# Designing a minibinder for SpoIIAA-like from Acetivibrio clariflavus

SpoIIAA-like target: MNESQSRTVVFYDSPKKNIIITDGFGKVSKEDIIWMIDEVRRGVKQTNGKWAWIVGCDKMDPIIDPECQKIFADLHKNLESEGCAAIAYAVGKTVAMKVQAQRHRLQANDKLVTEYFRTIEEALEWLKDF

Starting binder: QRLSEAERERLLREMDAAYDEILRRAAELDFDREEIERAMARLYLRFFPAFDPGDFDDEDREFVRELLR

The predicted pose of the binder on its target:
């Protein structure tokens, strides 16, 4: 059985099982967003219930589709209750991606530890003792 | 946080309305990336200092001003 990973969202190998690392490229489709969410949840089951997410998004187009916005908003509202202890957004120099991420955090209105970085490498350094 | 809960709720409603309008116009008028960046930069400058003044530093302000010139 062959599976393809040719998607606009990818998962990177992580130094720790409890740190999940995703990156997105260009116009990320609704199908790829749903797939990513399912894979994150599958990865979370491999943790001890406490995990962190590094979200690479500096190479993504801003999400403008209302249905995709709703899917992301719902995801972000549930992160803390699903055991996410920290989230790091690697937004590069994009304003739109930073605004979209910050809006999700403001709307979730939770205590999830959140930081913004230019690169995934900086986010990994921030989480080195996680 | 310097905002009262009522002020925060009011500002969030205003920001969400402005944000949703940007997305609506971007979809209807087929904005390119630069147009979306500029629209979001204006929203950022208007609302985000009030929510988290410490997160809106001089470098962020300068970058946004360059984008909007």
């Amino acid at each position: 059985m062959n599976e393809s990973q040719s998607r606009t969202v990818v998962f990177y190998d992580s130094p720790k099982k409890n740190i999940i690392i995703t990156d997105g490229f260009g116009k990320v489709s609704k199908e790829d967003i749903i797939w990513m969410i399912d894979e994150v949840r599958r990865g979370v089951k491999q943790t001890n219930g406490k995990w962190a997410w590094i979200v690479g998004c500096d190479k993504m187009d801003p999400i403008i589709d209302p249905e995709c916005q709703k899917i992301f908003a719902d995801l972000h509202k549930n992160l803390e209750s699903e055991g996410c202890a920290a989230i790091a957004y690697a937004v590069g120099k994009t304003v739109a991606m930073k605004v979209q991420a910050q809006r999700h955090r403001l709307q979730a209105n939770d205590k999830l530890v959140t930081e913004y970085f230019r690169t995934i490498e900086e986010a990994l350094e921030w989480l080195k003792d996680f | 946080q310097r905002l009262s809960e009522a002020e925060r709720e009011r500002l969030l409603r205003e920001m969400d309305a402005a944000y949703d309008e940007i997305l609506r116009r971007a979809a209807e008028l087929d904005f390119d990336r630069e147009e979306i960046e500029r629209a979001m930069a204006r929203l950022y400058l208007r609302f985000f200092p009030a929510f988290d003044p410490g997160d809106f530093d001089d470098e962020d302000r300068e970058f946004v001003r360059e984008l909007l010139r």

All structures and binding changes here are computed predictions, not measurements.

## I36->K + M40->L

Binder I36 rests against target P62, and binder M40 against target A96 and V99. What happens when they become lysine and leucine?

Result: Computed binding goes down, so the starting binder remains the running best. The lysine touches target P62 and I64, while the leucine trades target V99 for P62 and Q100. A charge beside nonpolar residues and poorer coverage of V99 may both contribute.

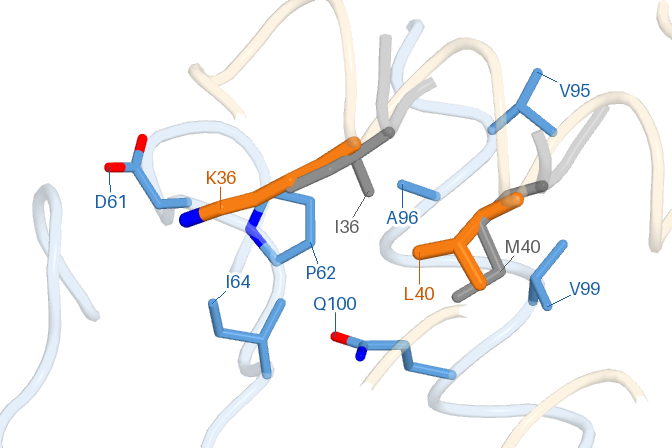
I36->K + M40->L near target P62, I64, A96 and V99, with old side chains gray, new ones orange and target residues blue. The close-ups each come from a single predicted structure, whose polar contacts are dashed; the discussion ignores those that don't recur across predictions.

## M15->Y + F48->E

Binder M15 touches target R103, and binder F48 covers target V99, Q102 and L106. How do tyrosine and glutamate fare in their places?

Result: Computed binding goes up, and both substitutions enter the running best. The tyrosine meets target V99 as well as R103, while the glutamate makes no lasting contact. The new ring may compensate for the one removed, though neither substitution is tested alone.

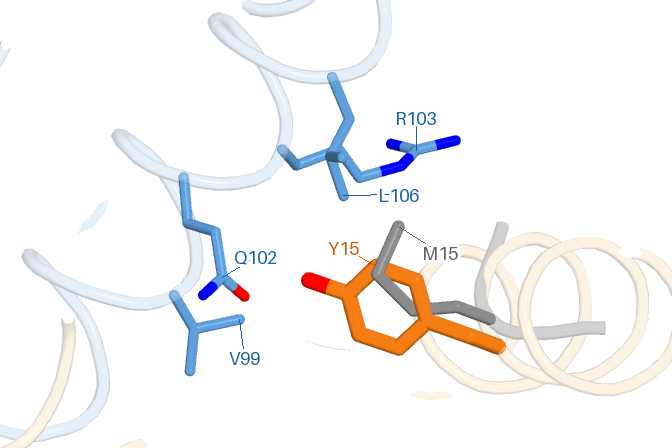
M15->Y with target V99, Q102, R103 and L106.

## A26->M + L43->Y

Binder A26 touches target I64, and binder L43 only grazes target V99. What do larger side chains do here?

Result: They lower computed binding and are not kept. The methionine still meets target I64, and the tyrosine settles against target V99. Binder D57 and D60 lose their salt bridges to target R118, so the added bulk may shift the binder.

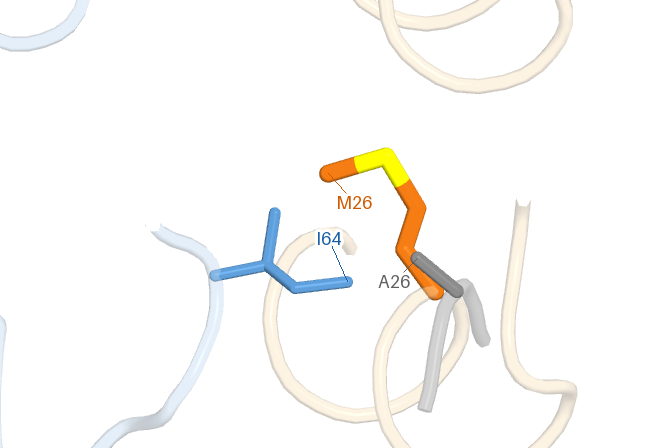
A26->M beside target I64.

## F51->L + D60->E

In the binder's loop, F51 touches target Q102, while D60 in its third helix pairs with target K98 and R118. Do leucine and glutamate change anything?

Result: Computed binding stays about level, and the running best is unchanged. The leucine skims target L106, and the glutamate keeps only the salt bridge to target K98. Both substitutions seem tolerated, perhaps because each preserves its chemical character.

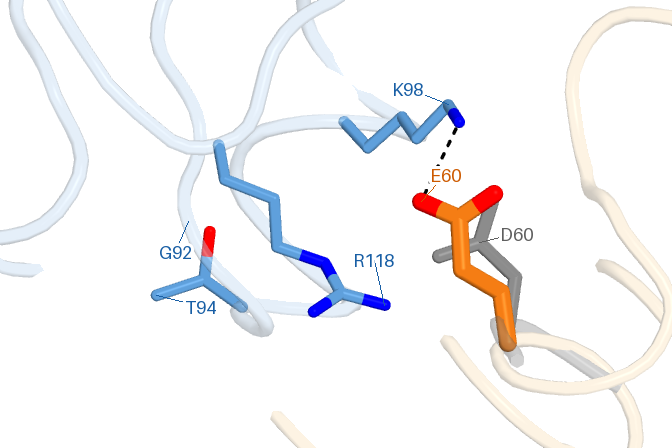
D60->E with target K98 and R118.

## Y19->F + E59->W

Binder Y19 hydrogen-bonds to target Q69 and Q100 and leans on V99 and R103. Binder E59 pairs with target R118. What follows from removing the hydroxyl and the charge?

Result: Computed binding falls. The phenylalanine stays against target V99, Q100 and R103 but cannot form the hydrogen bonds. The tryptophan lies against target K93 and R118 without a salt bridge. Either polar loss could be responsible.

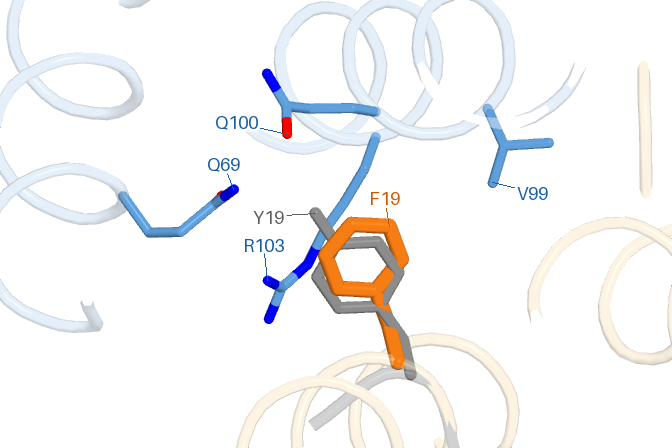
Y19->F among target Q69, V99, Q100 and R103.

## E37->M + D60->E

Binder E37, in the second helix, hydrogen-bonds to target T94 and the backbone of V95 and A96. Binder D60 pairs with target K98 and R118. How do methionine and glutamate compare?

Result: Computed binding drops sharply. The glutamate keeps the salt bridges, but the methionine merely touches target P62 and A96. E37->M is the likelier cause: a carboxylate suits the exposed backbone NH groups where a target helix begins, and methionine cannot cap them in the same way.

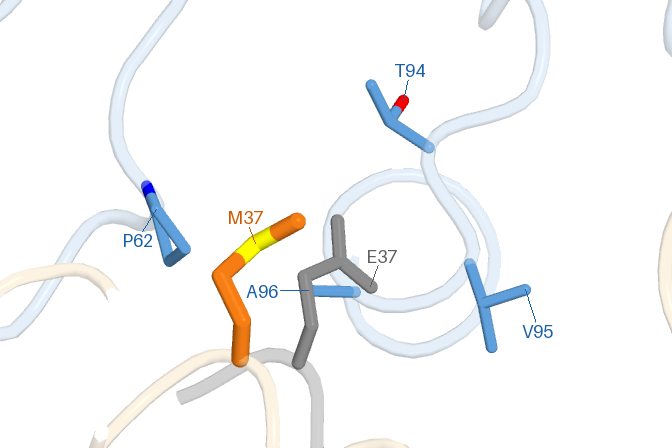
E37->M near target P62, T94, V95 and A96.

## L23->W + L67->M

Binder L23 sits against target I64 and Q69, and binder L67 against target V95. What if these leucines become tryptophan and methionine?

Result: There is a large fall in computed binding. The tryptophan keeps target I64 but loses Q69, and the methionine leaves the interface. Binder A26 also loses target I64, suggesting that the bulky ring disturbs a close fit.

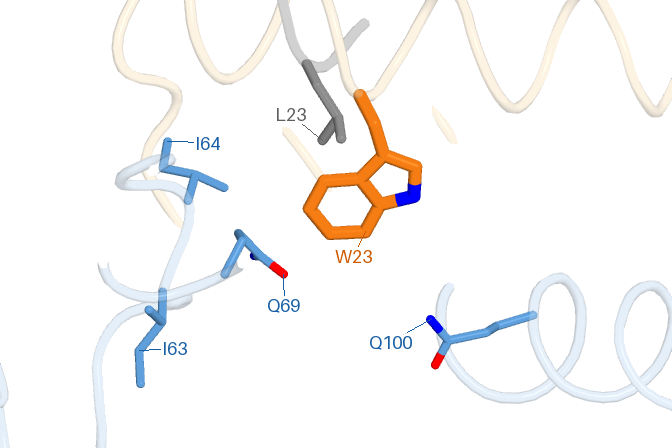
L23->W with target I63, I64, Q69 and Q100.

## Y19->W + D60->E

Binder Y19 hydrogen-bonds to target Q69 and Q100, and binder D60 bridges to target K98 and R118. What comes of a bigger ring and a longer acid?

Result: Computed binding goes far down. The tryptophan touches target V99, Q100 and R103 without hydrogen bonds, and the glutamate pairs only with target K98. Since D60->E seems tolerated alongside F51->L, the indole probably fails to replace tyrosine's shape and hydroxyl.

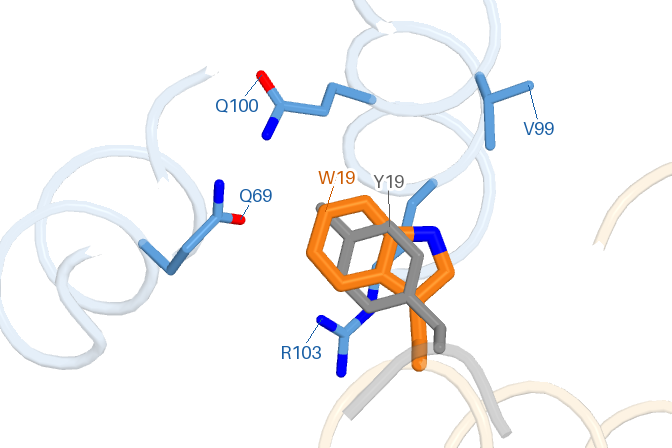
Y19->W facing target Q69, V99, Q100 and R103.

## Y19->R + F56->S

The ring of binder Y19 lies against target Q69, V99, Q100 and R103, and that of binder F56 against target K98. What happens with arginine and serine instead?

Result: Computed binding declines steeply. The arginine puts a positive charge near target R103, which loses its salt bridge to binder D20. The serine only brushes target Q102. Repulsion and the loss of aromatic packing are both plausible causes.

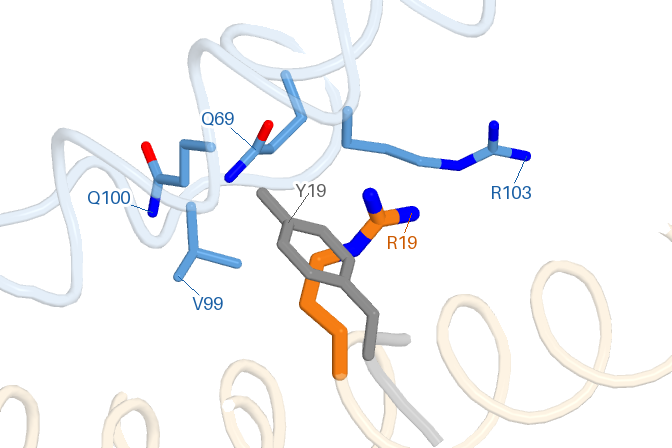
Y19->R near target Q69, V99, Q100 and R103.

## Y19->F + D60->E

Binder Y19 offers its hydroxyl to target Q69 and Q100, and binder D60 its charge to target K98 and R118. How does this conservative pair of substitutions fare?

Result: Computed binding is lower. The phenylalanine retains most ring contacts but no hydrogen bonds, and target R118 loses its salt bridges to binder positions 59 and 60. Both designs with Y19->F decline, which suggests that the hydroxyl matters.

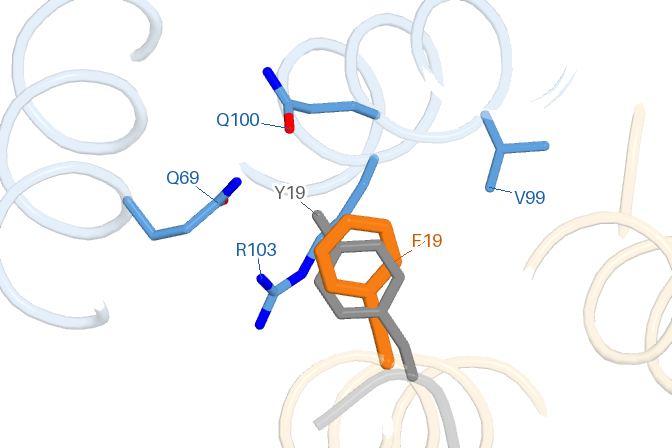
Y19->F beside target Q69, V99, Q100 and R103.

## Y15->L + E37->A

Binder Y15 covers target V99 and R103, while binder E37 hydrogen-bonds to target T94, V95 and A96. What do smaller, nonpolar residues do?

Result: They bring computed binding far down. The leucine has no stable partner, and the alanine scarcely reaches target A96. The design probably suffers from giving up ring packing and helix capping at once.

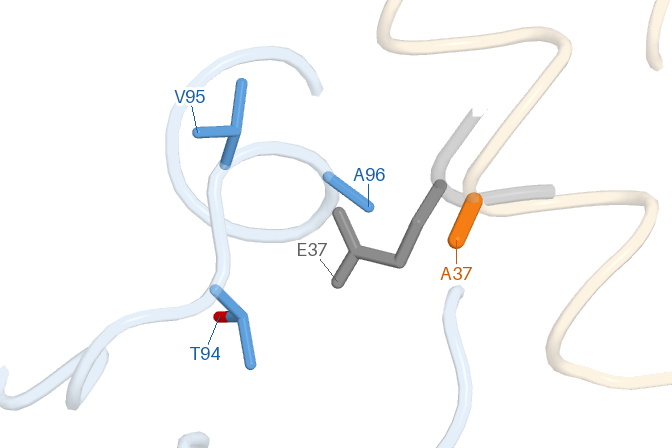
E37->A with target T94, V95 and A96.

## L23->Q + A26->Q

Binder L23 and A26 both touch target I64, and the leucine also meets target Q69. What if both become glutamine?

Result: Computed binding decreases, although binder Q23 gains hydrogen bonds to target R103 and the I64 backbone. Both glutamines touch I64, but binder Y19 loses its hydrogen bond to target Q100. The new bonds may not repay the cost of stripping water from polar groups.

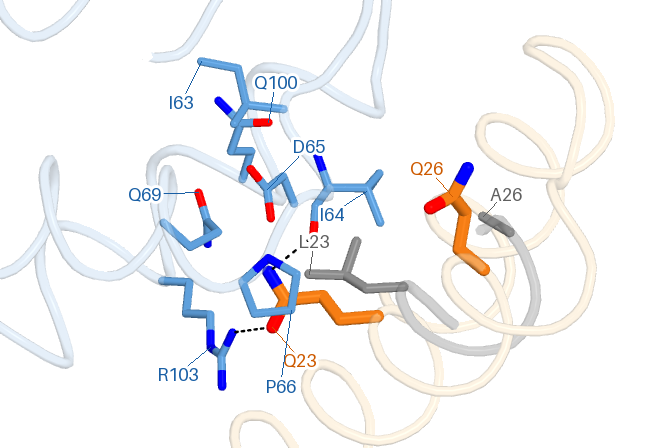
L23->Q + A26->Q around target I64, P66, Q69 and R103.

## L23->M + A26->D

With binder L23 and A26 both lying against target I64, what is the effect of methionine and aspartate there?

Result: The design loses much of its computed binding. The methionine moves to target P66, the aspartate makes no steady contact, and binder I36 also loses target I64. Uncovering this nonpolar residue likely explains the drop.

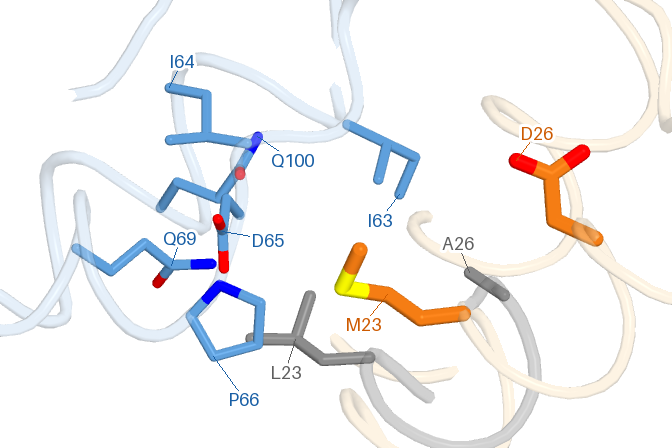
L23->M + A26->D around target I64, D65, P66 and Q69.

## F51->K + F63->A

Binder F51 touches target Q102, and binder F63 spans target K93, T94 and V95. How does the design respond to replacing both rings?

Result: Computed binding goes down. The lysine hydrogen-bonds to target Q102, but the alanine hardly reaches target K93 and V95. The new bond probably cannot make up for the broad surface of a ring.

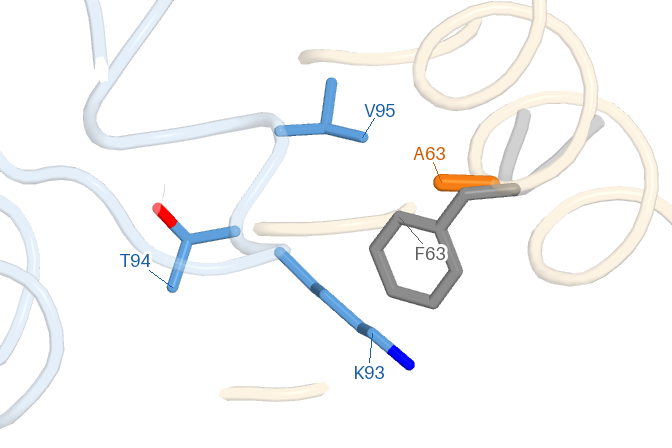
F63->A beside target K93, T94 and V95.

## R8->V + F63->D

Binder R8 grazes target L106, while binder F63 lies along target K93, T94 and V95. What do valine and aspartate bring?

Result: A decrease in computed binding follows. The valine is out of contact, and the aspartate exchanges the ring's packing for a salt bridge to target R118. As binder R8 has little contact to lose, the missing ring is the likelier cause.

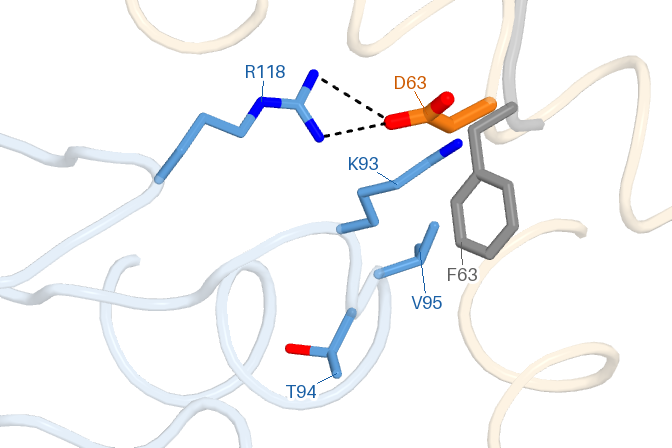
F63->D with target K93, T94, V95 and R118.

## Y15->F + L43->F

Binder Y15 rests on target V99 and R103, and binder L43 just reaches V99. What happens with phenylalanine at both positions?

Result: Computed binding falls a long way. Both rings meet target V99, and binder F15 also touches target Q102 and R103. Binder Y19 loses its hydrogen bond to target Q69, and binder A26 leaves target I64. Crowding is possible, but the contacts do not clearly explain so large a fall.

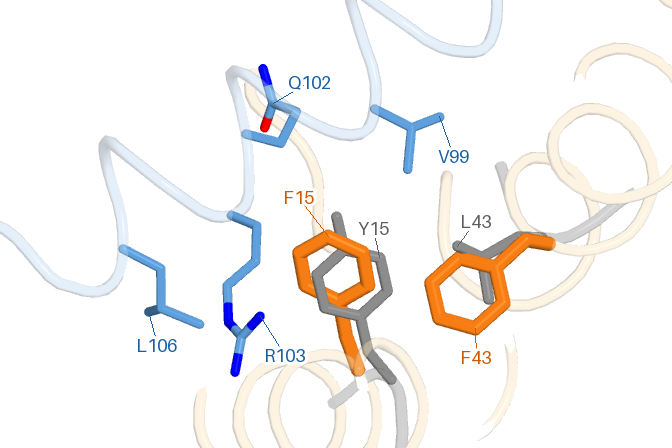
Y15->F + L43->F near target V99, Q102, R103 and L106.

## E37->Q + Y44->S

Binder E37 hydrogen-bonds to target T94 and the backbone of V95 and A96, while binder Y44 skims V95. How do a neutral amide and a small serine compare?

Result: Computed binding is much lower. The glutamine keeps the backbone bonds but loses target T94, and the serine only brushes target V95 and V99. Every design replacing binder E37 drops sharply, which points to a need for its carboxylate, though each carries another substitution.

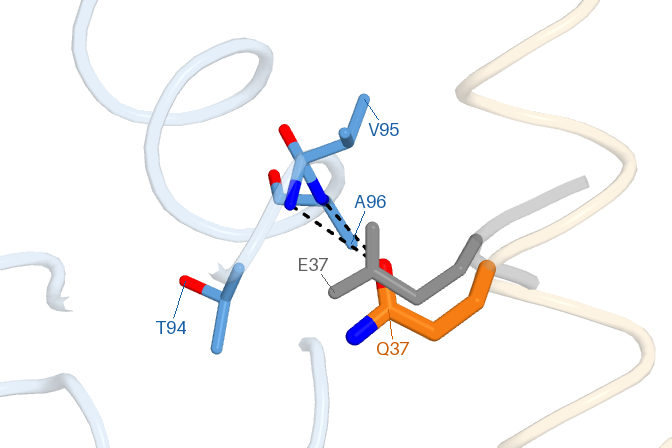
E37->Q facing target T94, V95 and A96.

## Y15->W + D57->W

Binder Y15 contacts target V99 and R103, and binder loop residue D57 pairs with target R118. What does tryptophan do at both sites?

Result: Computed binding declines. Binder W15 trades target V99 for L106 while keeping R103, and binder W57 spreads over target Y116, F117 and R118. The added surface apparently does not offset the lost salt bridge and V99 contact.

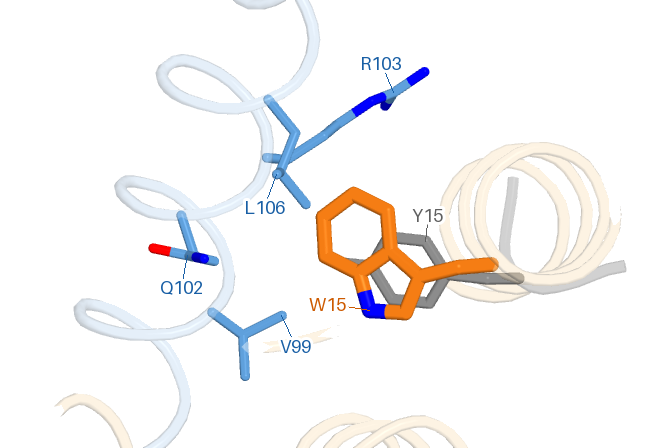
Y15->W with target V99, Q102, R103 and L106.

## Q1->G + M40->F

Binder Q1 has no regular contact with the target, and binder M40 touches target A96 and V99. What if they become glycine and phenylalanine?

Result: Computed binding rises, and both substitutions join the running best. The phenylalanine keeps target A96 and V99 and adds Q100, while binder F51 regains target L106. The glycine makes no contact, so a fuller fit by the ring is the likely reason, though it is not tested alone.

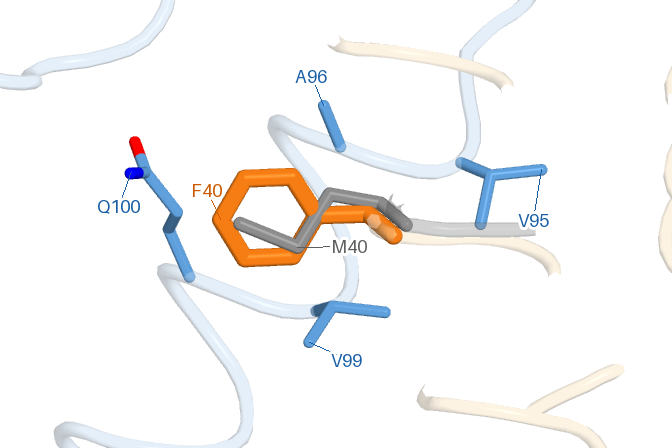
M40->F against target V95, A96, V99 and Q100.

## Q1->G + M15->Y + M40->F + F48->E

The best design overall carries these substitutions. Its computed binding is far above that of the starting binder, and its interface is predicted with confidence.

Final binder: GRLSEAERERLLREYDAAYDEILRRAAELDFDREEIERAFARLYLRFEPAFDPGDFDDEDREFVRELLR

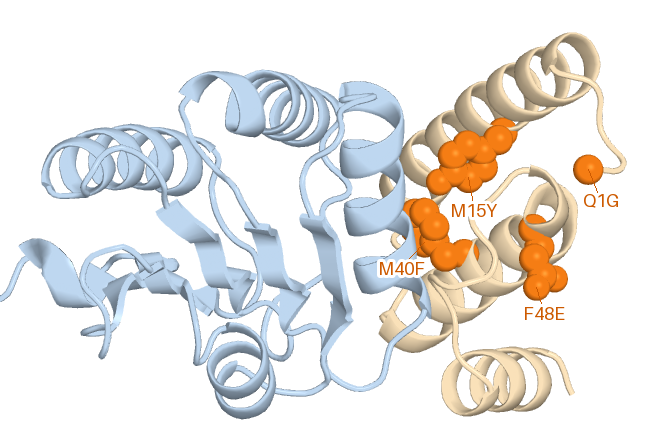
The final complex, with the target pale blue, the binder pale orange and side chains that differ from the start as orange spheres.

## What does this target want from a binder?

The predictions favor aromatic rings against the target helix bearing A96, V99, Q100 and R103: tyrosine at binder positions 15 and 19, and phenylalanine at 40. The hydroxyl of binder Y19 also links target Q69 and Q100. At binder position 37 they favor glutamate, capping the backbone of target V95 and A96.

Around this core, the preferred design covers target I64 with nonpolar binder L23, A26 and I36, and target V95 with binder F63, V64 and L67. Acids meet the target's positive charges: binder D16 and D20 pair with target R103, binder E59 with target R118, and binder D60 with target K98 and R118.

The predictions disfavor replacing binder Y19 or E37, removing the ring of binder F63, and placing bulky or polar groups beside target I64. Positive charge near target R103 and aromatic rings at binder position 43 also accompany losses. Because the substitutions come in pairs, these preferences for single positions remain inferences.